Editing a nanobody against a bacterial cytidyltransferase-related enzyme

Target sequence: MTTAITFGAFDLLHYGHLRLLARMAEMASHVIVGLATDEVIMACGKAAPFYRFEIRQEMLLHTCYVNQVLRHGSAIDGGGRVKIIQEKIDFVQSHQVNLVVMGSDWRGEYDFLKPYCDVCYLERTPDISTTKIKQQLSGAVMAD

Starting nanobody: EVQLVESGGGLVQAGGSLRLSCVASGIAVSELAGAWYRQPPGNERDWVATIVGSIIAYADSVKGRFTVSRDNAKNTLYLQMNSLEPEDTATYYCWDFFRRIWGQGTLVTVSS

Here is the predicted structure of the unmutated complex.
Amino acid sequence: MTTAITFGAFDLLHYGHLRLLARMAEMASHVIVGLATDEVIMACGKAAPFYRFEIRQEMLLHTCYVNQVLRHGSAIDGGGRVKIIQEKIDFVQSHQVNLVVMGSDWRGEYDFLKPYCDVCYLERTPDISTTKIKQQLSGAVMAD
Amino acid sequence: EVQLVESGGGLVQAGGSLRLSCVASGIAVSELAGAWYRQPPGNERDWVATIVGSIIAYADSVKGRFTVSRDNAKNTLYLQMNSLEPEDTATYYCWDFFRRIWGQGTLVTVSS
Repeated sequence: MTTAITFGAFDLLHYGHLRLLARMAEMASHVIVGLATDEVIMACGKAAPFYRFEIRQEMLLHTCYVNQVLRHGSAIDGGGRVKIIQEKIDFVQSHQVNLVVMGSDWRGEYDFLKPYCDVCYLERTPDISTTKIKQQLSGAVMAD
Repeated sequence: EVQLVESGGGLVQAGGSLRLSCVASGIAVSELAGAWYRQPPGNERDWVATIVGSIIAYADSVKGRFTVSRDNAKNTLYLQMNSLEPEDTATYYCWDFFRRIWGQGTLVTVSS
């Protein structure tokens, strides 16, 4: 049995997310998403996610690709970013993860997990992101 | 603006030692999710070591020979490289995971 994990916000779930998850499901029999909490997302200086954690979790579990979602985010304080990195290591170890899969825009950045498991970067689907969708929707509303 | 500046590279004979420095500006070094990478001539960047809070990890190829550390008073990350081998020849980069920023690199050449 092979267990794989990916990390992210997965806000406004789109076909780029689904393609990544589908490829993970081809590589592993158990697919985990370390899903960033709303608090973690906002602590990085970003606006609140469009969908709250529970909705993002629900959408992921309905994809037929995702077997498990882990709440990724301890309480955020002056050391919260350090705890987030430690939590990734803890998840990999506690869930016996064999493979971490990230999109290629993260290439190299998750290599600190290599002492614990394999790390793979998959080519992203071009021209799609949650940020781009939000921008296009804002423009479309103004045009209507 | 956050910047990372590496220094301390140079030419060293096999078996020798060097200490690389990465001076942070615009951010306290204790807040970095810091790492060292290296790029051998004609190759891609390889991960070397990570230091984030109390977490320290090393690539297998350098474990036991390289040591990462942090000096908060000098706002600097260090990479102490001992028992250097010709295969360690590369440009060494300091990196921060959260901001996804690189330093400009410092060249280390290990001669036999």

The site comprises the target's helical stretch from Arg81 to Ile89, a loop around Trp106, and helical residues from Glu109 to Tyr116. The nanobody meets it mainly with its CDR2 and CDR3 loops and framework residues Tyr37 and Trp47. Numbering is sequential along each chain, not by an antibody scheme.

All structures and binding effects here are computed, and none is measured. Each trial edits the parent sequence, meaning the best nanobody so far.

1. The CDR2 variant Ile55→Trp and the parent sequence bind about equally: true or false? False; the variant is predicted to bind worse. Ile55 lies against the target's Ile85, Gln86 and Ile89, whereas the tryptophan variant has no reliable pose. Its broad ring may be too bulky for this spot.

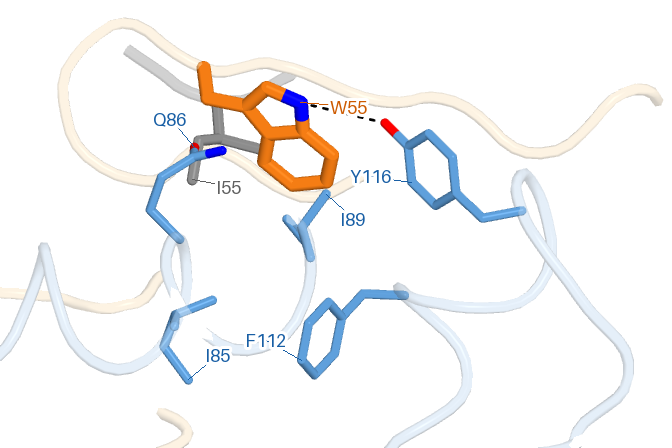
Ile55→Trp near the target's Ile85, Gln86 and Ile89, with the old side chain gray, the new one orange and target residues blue. Here and below, any dashes link polar atoms that lie close in one sampled model; the text goes by what most predictions agree on, which may be fewer bonds.

2. Would ordering Phe97→Val, in CDR3, give me a better binder? No, a worse one is predicted. Phe97 nestles among the target's Ile85, Lys88, Glu109, Tyr110 and Phe112; with valine, the docking becomes uncertain. A short, branched side chain probably cannot span the space the ring fills.

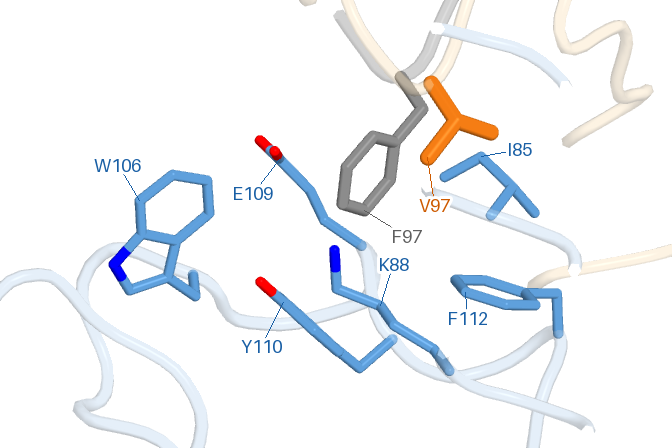
Phe97→Val with the target's Ile85, Lys88, Glu109, Tyr110 and Phe112.

3. Do Val52→Leu and Gly53→Asp, both in CDR2, strengthen or weaken the complex? They weaken it, by prediction. Val52 rests on the target's Val82 and Ile85, and Gly53 grazes Val82. The variant cannot be placed with confidence. A charge beside nonpolar Val82 could be costly, though this trial alone cannot separate the edits.

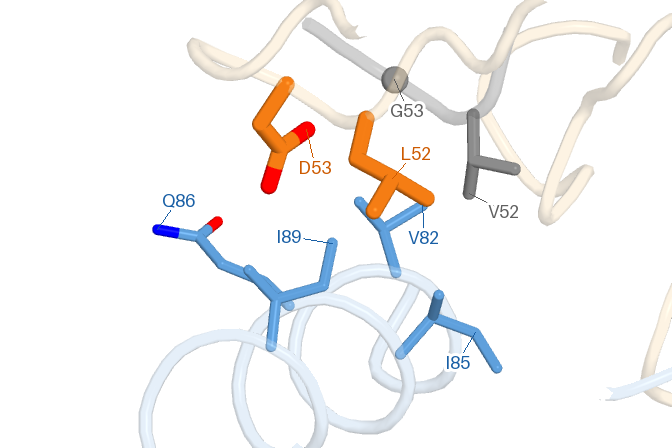
Val52→Leu and Gly53→Asp near the target's Val82, Ile85 and Gln86.

4. Is Val52→Leu with Gly53→Pro likely to strengthen binding? Yes, likely, and this variant becomes the parent sequence. Leu52 now covers the target's Ile85 and Gln86, while Pro53 packs against Val82. The nanobody's Ser54 gains a hydrogen bond to target Gln86, and its Ile55 trades Gln86 for target Tyr116.

   Only position 53 differs from trial 3, so proline suits it better than aspartate, perhaps by offering a nonpolar ring and stiffening the loop. Leucine's own contribution remains unknown.

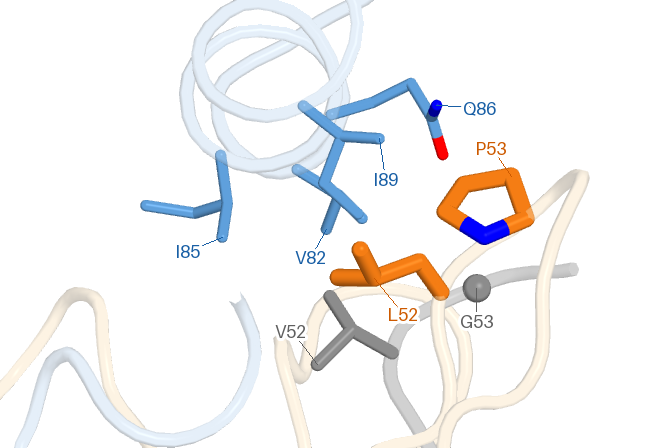
Val52→Leu and Gly53→Pro near the target's Val82, Ile85 and Gln86.

5. Would a variant with Glu31→Thr in CDR1 and Phe97→Arg in CDR3 outcompete the parent sequence? No, it is predicted to lose by a wide margin. No dependable pose emerges. Glu31 only brushes the target's Val82, so suspicion falls on replacing the well-packed Phe97 ring with a positive charge near target Lys88, although neither edit is tested alone.

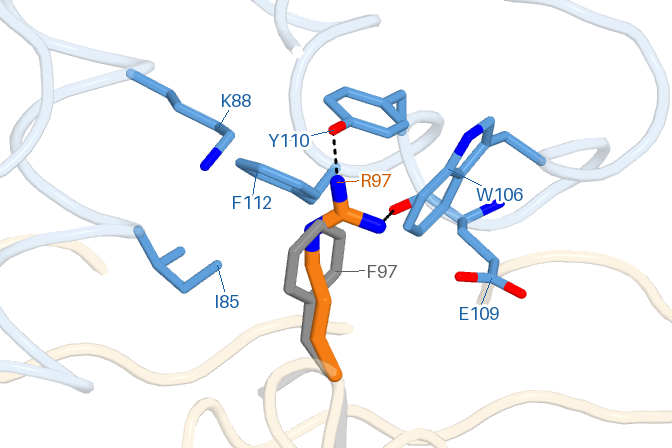
Phe97→Arg with the target's Ile85, Lys88, Glu109 and Phe112.

6. How would Glu31→Trp in CDR1 and Trp95→Lys in CDR3 change the interaction? They are predicted to weaken it greatly. Trp95 lies against the target's Glu109, and although lysine could in principle pair with that acid, the variant finds no convincing pose. Losing the aromatic surface, adding bulk near target Val82, or both may be responsible.

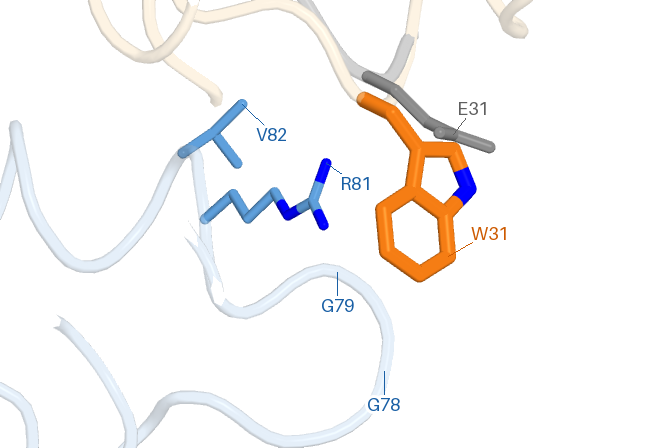
Glu31→Trp near the target's Gly78, Gly79, Arg81 and Val82.

7. The CDR2 variant Ala57→Val binds about as well as the parent sequence: true or false? False; it is predicted to bind far better, and becomes the new parent sequence. Alanine scarcely reaches the target's Phe112 and Pro115, whereas valine packs against Pro115. Its extra methyl groups plausibly fill a gap on this nonpolar patch, even though the nanobody's Ile55 loses contact with target Tyr116.

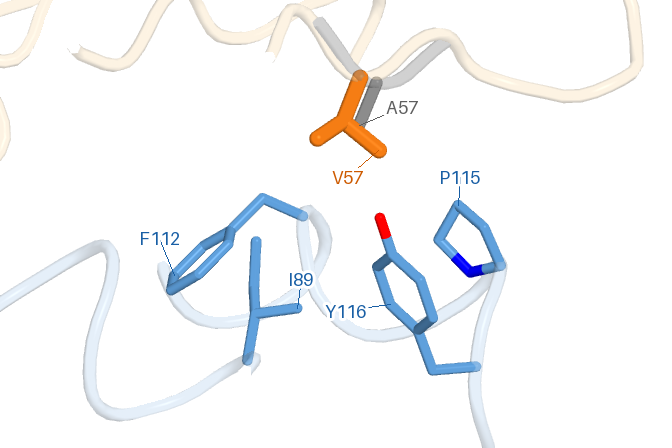
Ala57→Val beside the target's Phe112, Pro115 and Tyr116.

8. Would ordering Ser54→His in CDR2 with Arg100→Ile in CDR3 give me a better binder? No, the prediction is a far worse one. In the parent sequence, Ser54 hydrogen-bonds to the target's Gln86, while Arg100 bonds to the Asp105 backbone, lies on Trp106 and forms a salt bridge with Glu109. The variant has no trustworthy pose. Isoleucine cannot supply arginine's polar bonds, but histidine may also contribute to the loss.

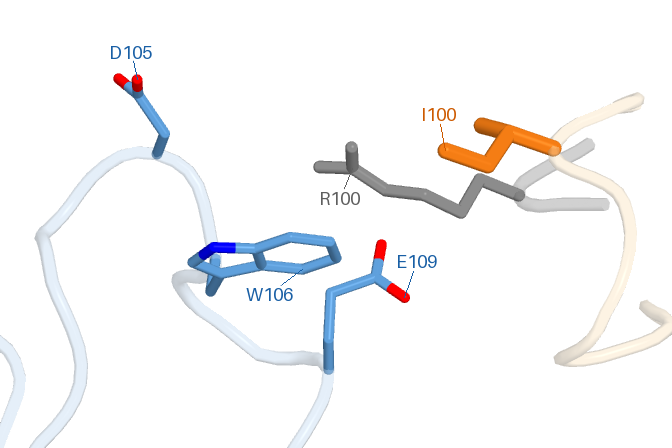
Arg100→Ile with the target's Asp105, Trp106 and Glu109.

9. Do the CDR3 edits Phe97→His and Phe98→Leu strengthen or weaken the complex? They are predicted to strengthen it, and both carry forward. His97 keeps the target's Ile85 and Phe112, releases Lys88 and Tyr110, and adds a hydrogen bond to the Glu109 backbone. Leu98 keeps the target's Arg81 and Ile85 but leaves Cys44 and Ile84. The nanobody's Val57 also comes off target Pro115.

   A flat ring that can hydrogen-bond may suit position 97, though the gain belongs to the pair.

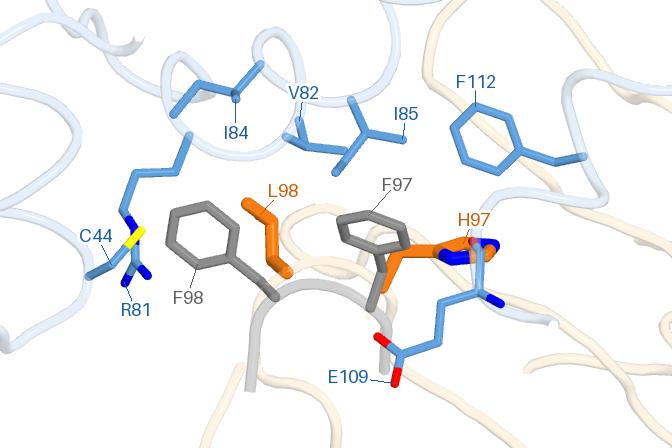
Phe97→His and Phe98→Leu among the target's Arg81, Ile85, Glu109 and Phe112.

10. Is Leu32→Met in CDR1 with Thr50→Asn in CDR2 likely to strengthen binding? No, it probably weakens it. Methionine, like leucine, only skims the target's Val82, and asparagine, like threonine, sits against Phe112. The nanobody's Pro53 gains target Lys83 and Gln86, while its Val57 shifts from target Tyr116 to Pro115. These contacts do not explain the decline.

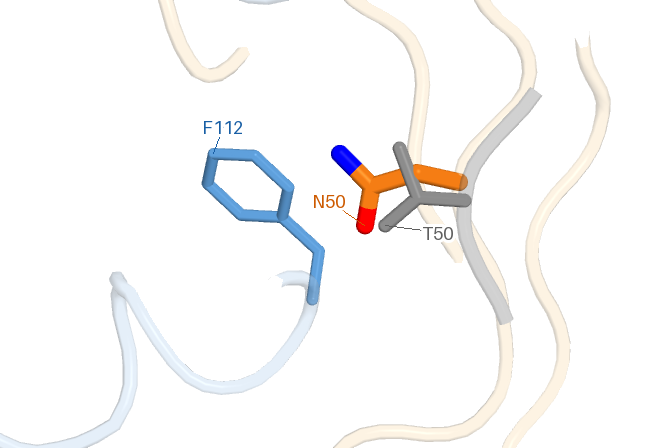
Thr50→Asn beside the target's Phe112.

11. Would a variant with Glu31→Gln in CDR1 and Trp95→Phe in CDR3 outcompete the parent sequence? Plausibly not; the prediction has them evenly matched, so the parent sequence stays. Gln31 gives up faint contacts with the target's Gly78 and Gly79 but still grazes Val82. Phe95 rests on target Glu109 as tryptophan does, suggesting that a smaller aromatic ring can serve.

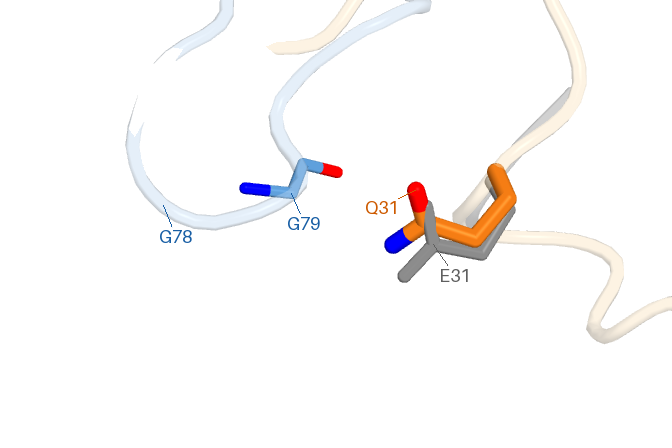
Glu31→Gln near the target's Gly78 and Gly79.

12. How would Leu32→Asp in CDR1 and Thr50→Ile in CDR2 change the interaction? They are expected to weaken it sharply. Asp32 remains at the fringe of the target's Val82, and Ile50 reaches Ile85 as well as Phe112. The nanobody's His97 gains target Tyr110 but loses its bond to Glu109; its Ser54 loses a backbone bond to target Gln86, and its Val57 leaves target Tyr116. Either edit may shift the fit, trading hydrogen bonds for packing.

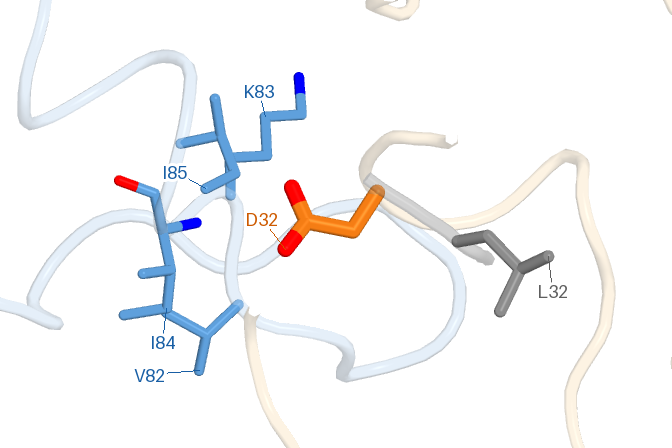
Leu32→Asp near the target's Val82 and Ile85, with the old binder laid onto the new pose.

13. A variant with Ser54→Ala in CDR2 and Arg100→Gly in CDR3 binds about as well as the parent sequence: true or false? False; it is predicted to bind far worse. Ala54 loses serine's hydrogen bonding and hardly meets the target's Gln86. Gly100 makes no lasting contact, giving up target Trp106 and the Glu109 salt bridge. Both losses could matter, and their shares are unknown.

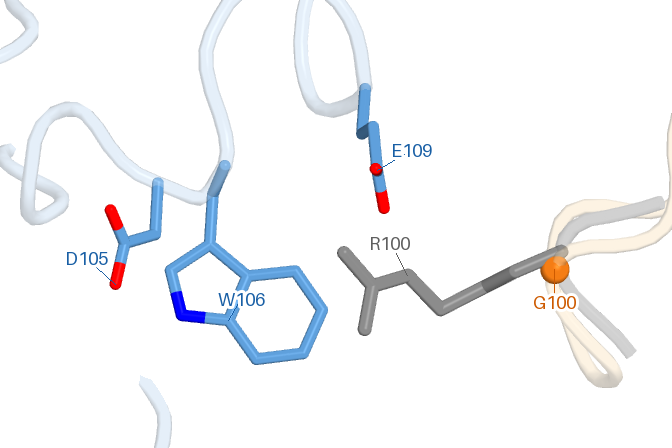
Arg100→Gly with the target's Asp105, Trp106 and Glu109.

14. Would ordering Ser54→Asp, in CDR2, give me a better binder? No, an equivalent one is predicted, and serine stays. Aspartate preserves the hydrogen bonding to the target's Gln86, packs against it and adds a salt bridge to Lys83. The nanobody's Pro53 and Ile55 also gain contact with those target residues. The cost of stripping water from the charges may cancel the benefit.

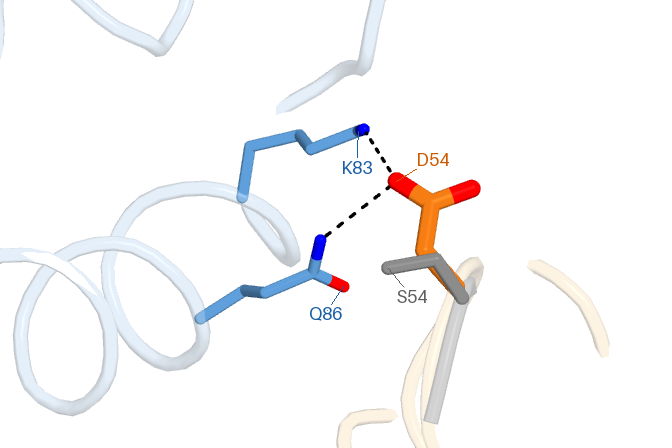
Ser54→Asp with the target's Lys83 and Gln86.

15. Do Thr50→Tyr in CDR2 and Arg100→Trp in CDR3 strengthen or weaken the complex? They weaken it greatly in the prediction, which yields no credible pose. Tyrosine may crowd the target's Phe112, where threonine already fits, and tryptophan cannot replace arginine's salt bridge with target Glu109. Either could be enough.

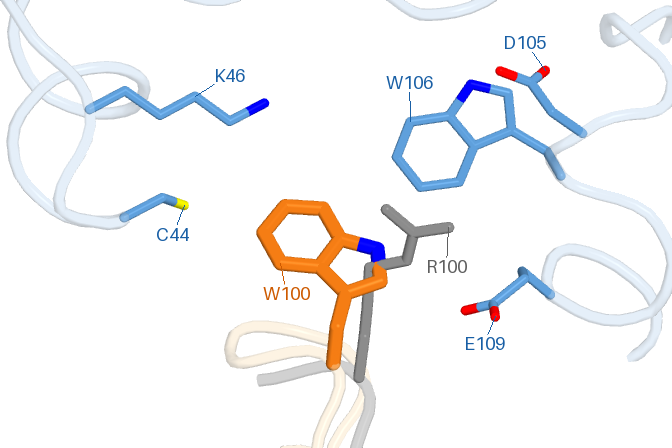
Arg100→Trp near the target's Asp105, Trp106 and Glu109.

16. Is Leu98→Gly, in CDR3, likely to strengthen binding? No, it is probably neutral, and leucine stays. Glycine gives up packing on the target's Arg81 and Ile85 but hydrogen-bonds to Arg81 through its backbone. The nanobody's Ala33 and Arg99 gain contact with target Val82 and Arg81, respectively, which may offset the missing side chain.

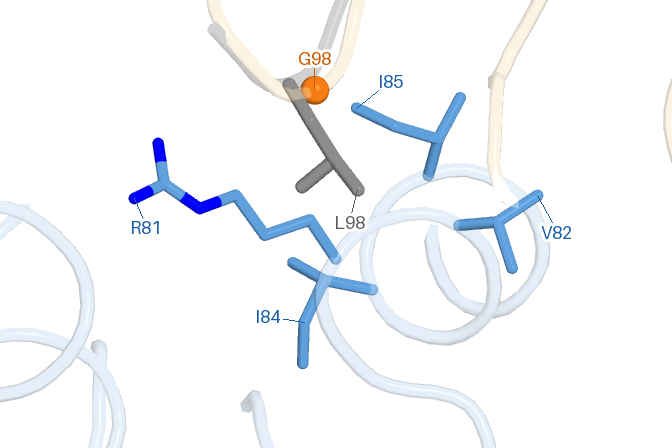
Leu98→Gly near the target's Arg81, Val82 and Ile85.

The best design comes from trial 9 and carries Val52→Leu, Gly53→Pro, Ala57→Val, Phe97→His and Phe98→Leu. It has a confidently modelled interface and is predicted to bind far better than the start.

Final nanobody: EVQLVESGGGLVQAGGSLRLSCVASGIAVSELAGAWYRQPPGNERDWVATILPSIIVYADSVKGRFTVSRDNAKNTLYLQMNSLEPEDTATYYCWDHLRRIWGQGTLVTVSS

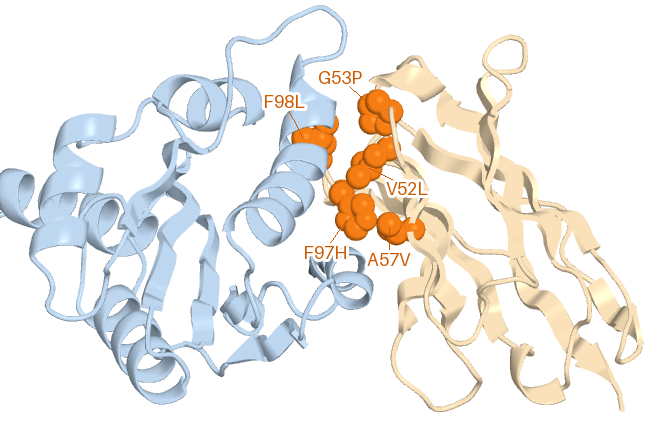
The whole final complex, with the target pale blue, the nanobody pale orange and side chains that differ from the start as orange spheres.

Against this target, the predictions favor modest nonpolar side chains in CDR2: Leu52 and Pro53 over the target's Val82, Ile85 and Gln86, and Val57 by its Pro115 and Tyr116. They also favor a flat ring at nanobody position 97, against target Ile85 and Phe112, and an aromatic residue at 95, against target Glu109. The nanobody's Tyr37 and Trp47 contact target Gly108 and Phe112, respectively, but are never varied.

The favored polar contacts are serine or aspartate at nanobody position 54, bonding to target Gln86, and Arg100, pairing with target Glu109. Keeping Arg100 and Thr50 looks prudent, though both are only ever replaced alongside another edit. Nanobody position 98 can do without a side chain.

In the nanobody, the predictions argue against tryptophan at 55, aspartate at 53 and valine at 97, and less directly against a positive charge at 95 or 97. Extra contacts alone do not ensure better predicted binding, especially when they come at the expense of existing hydrogen bonds.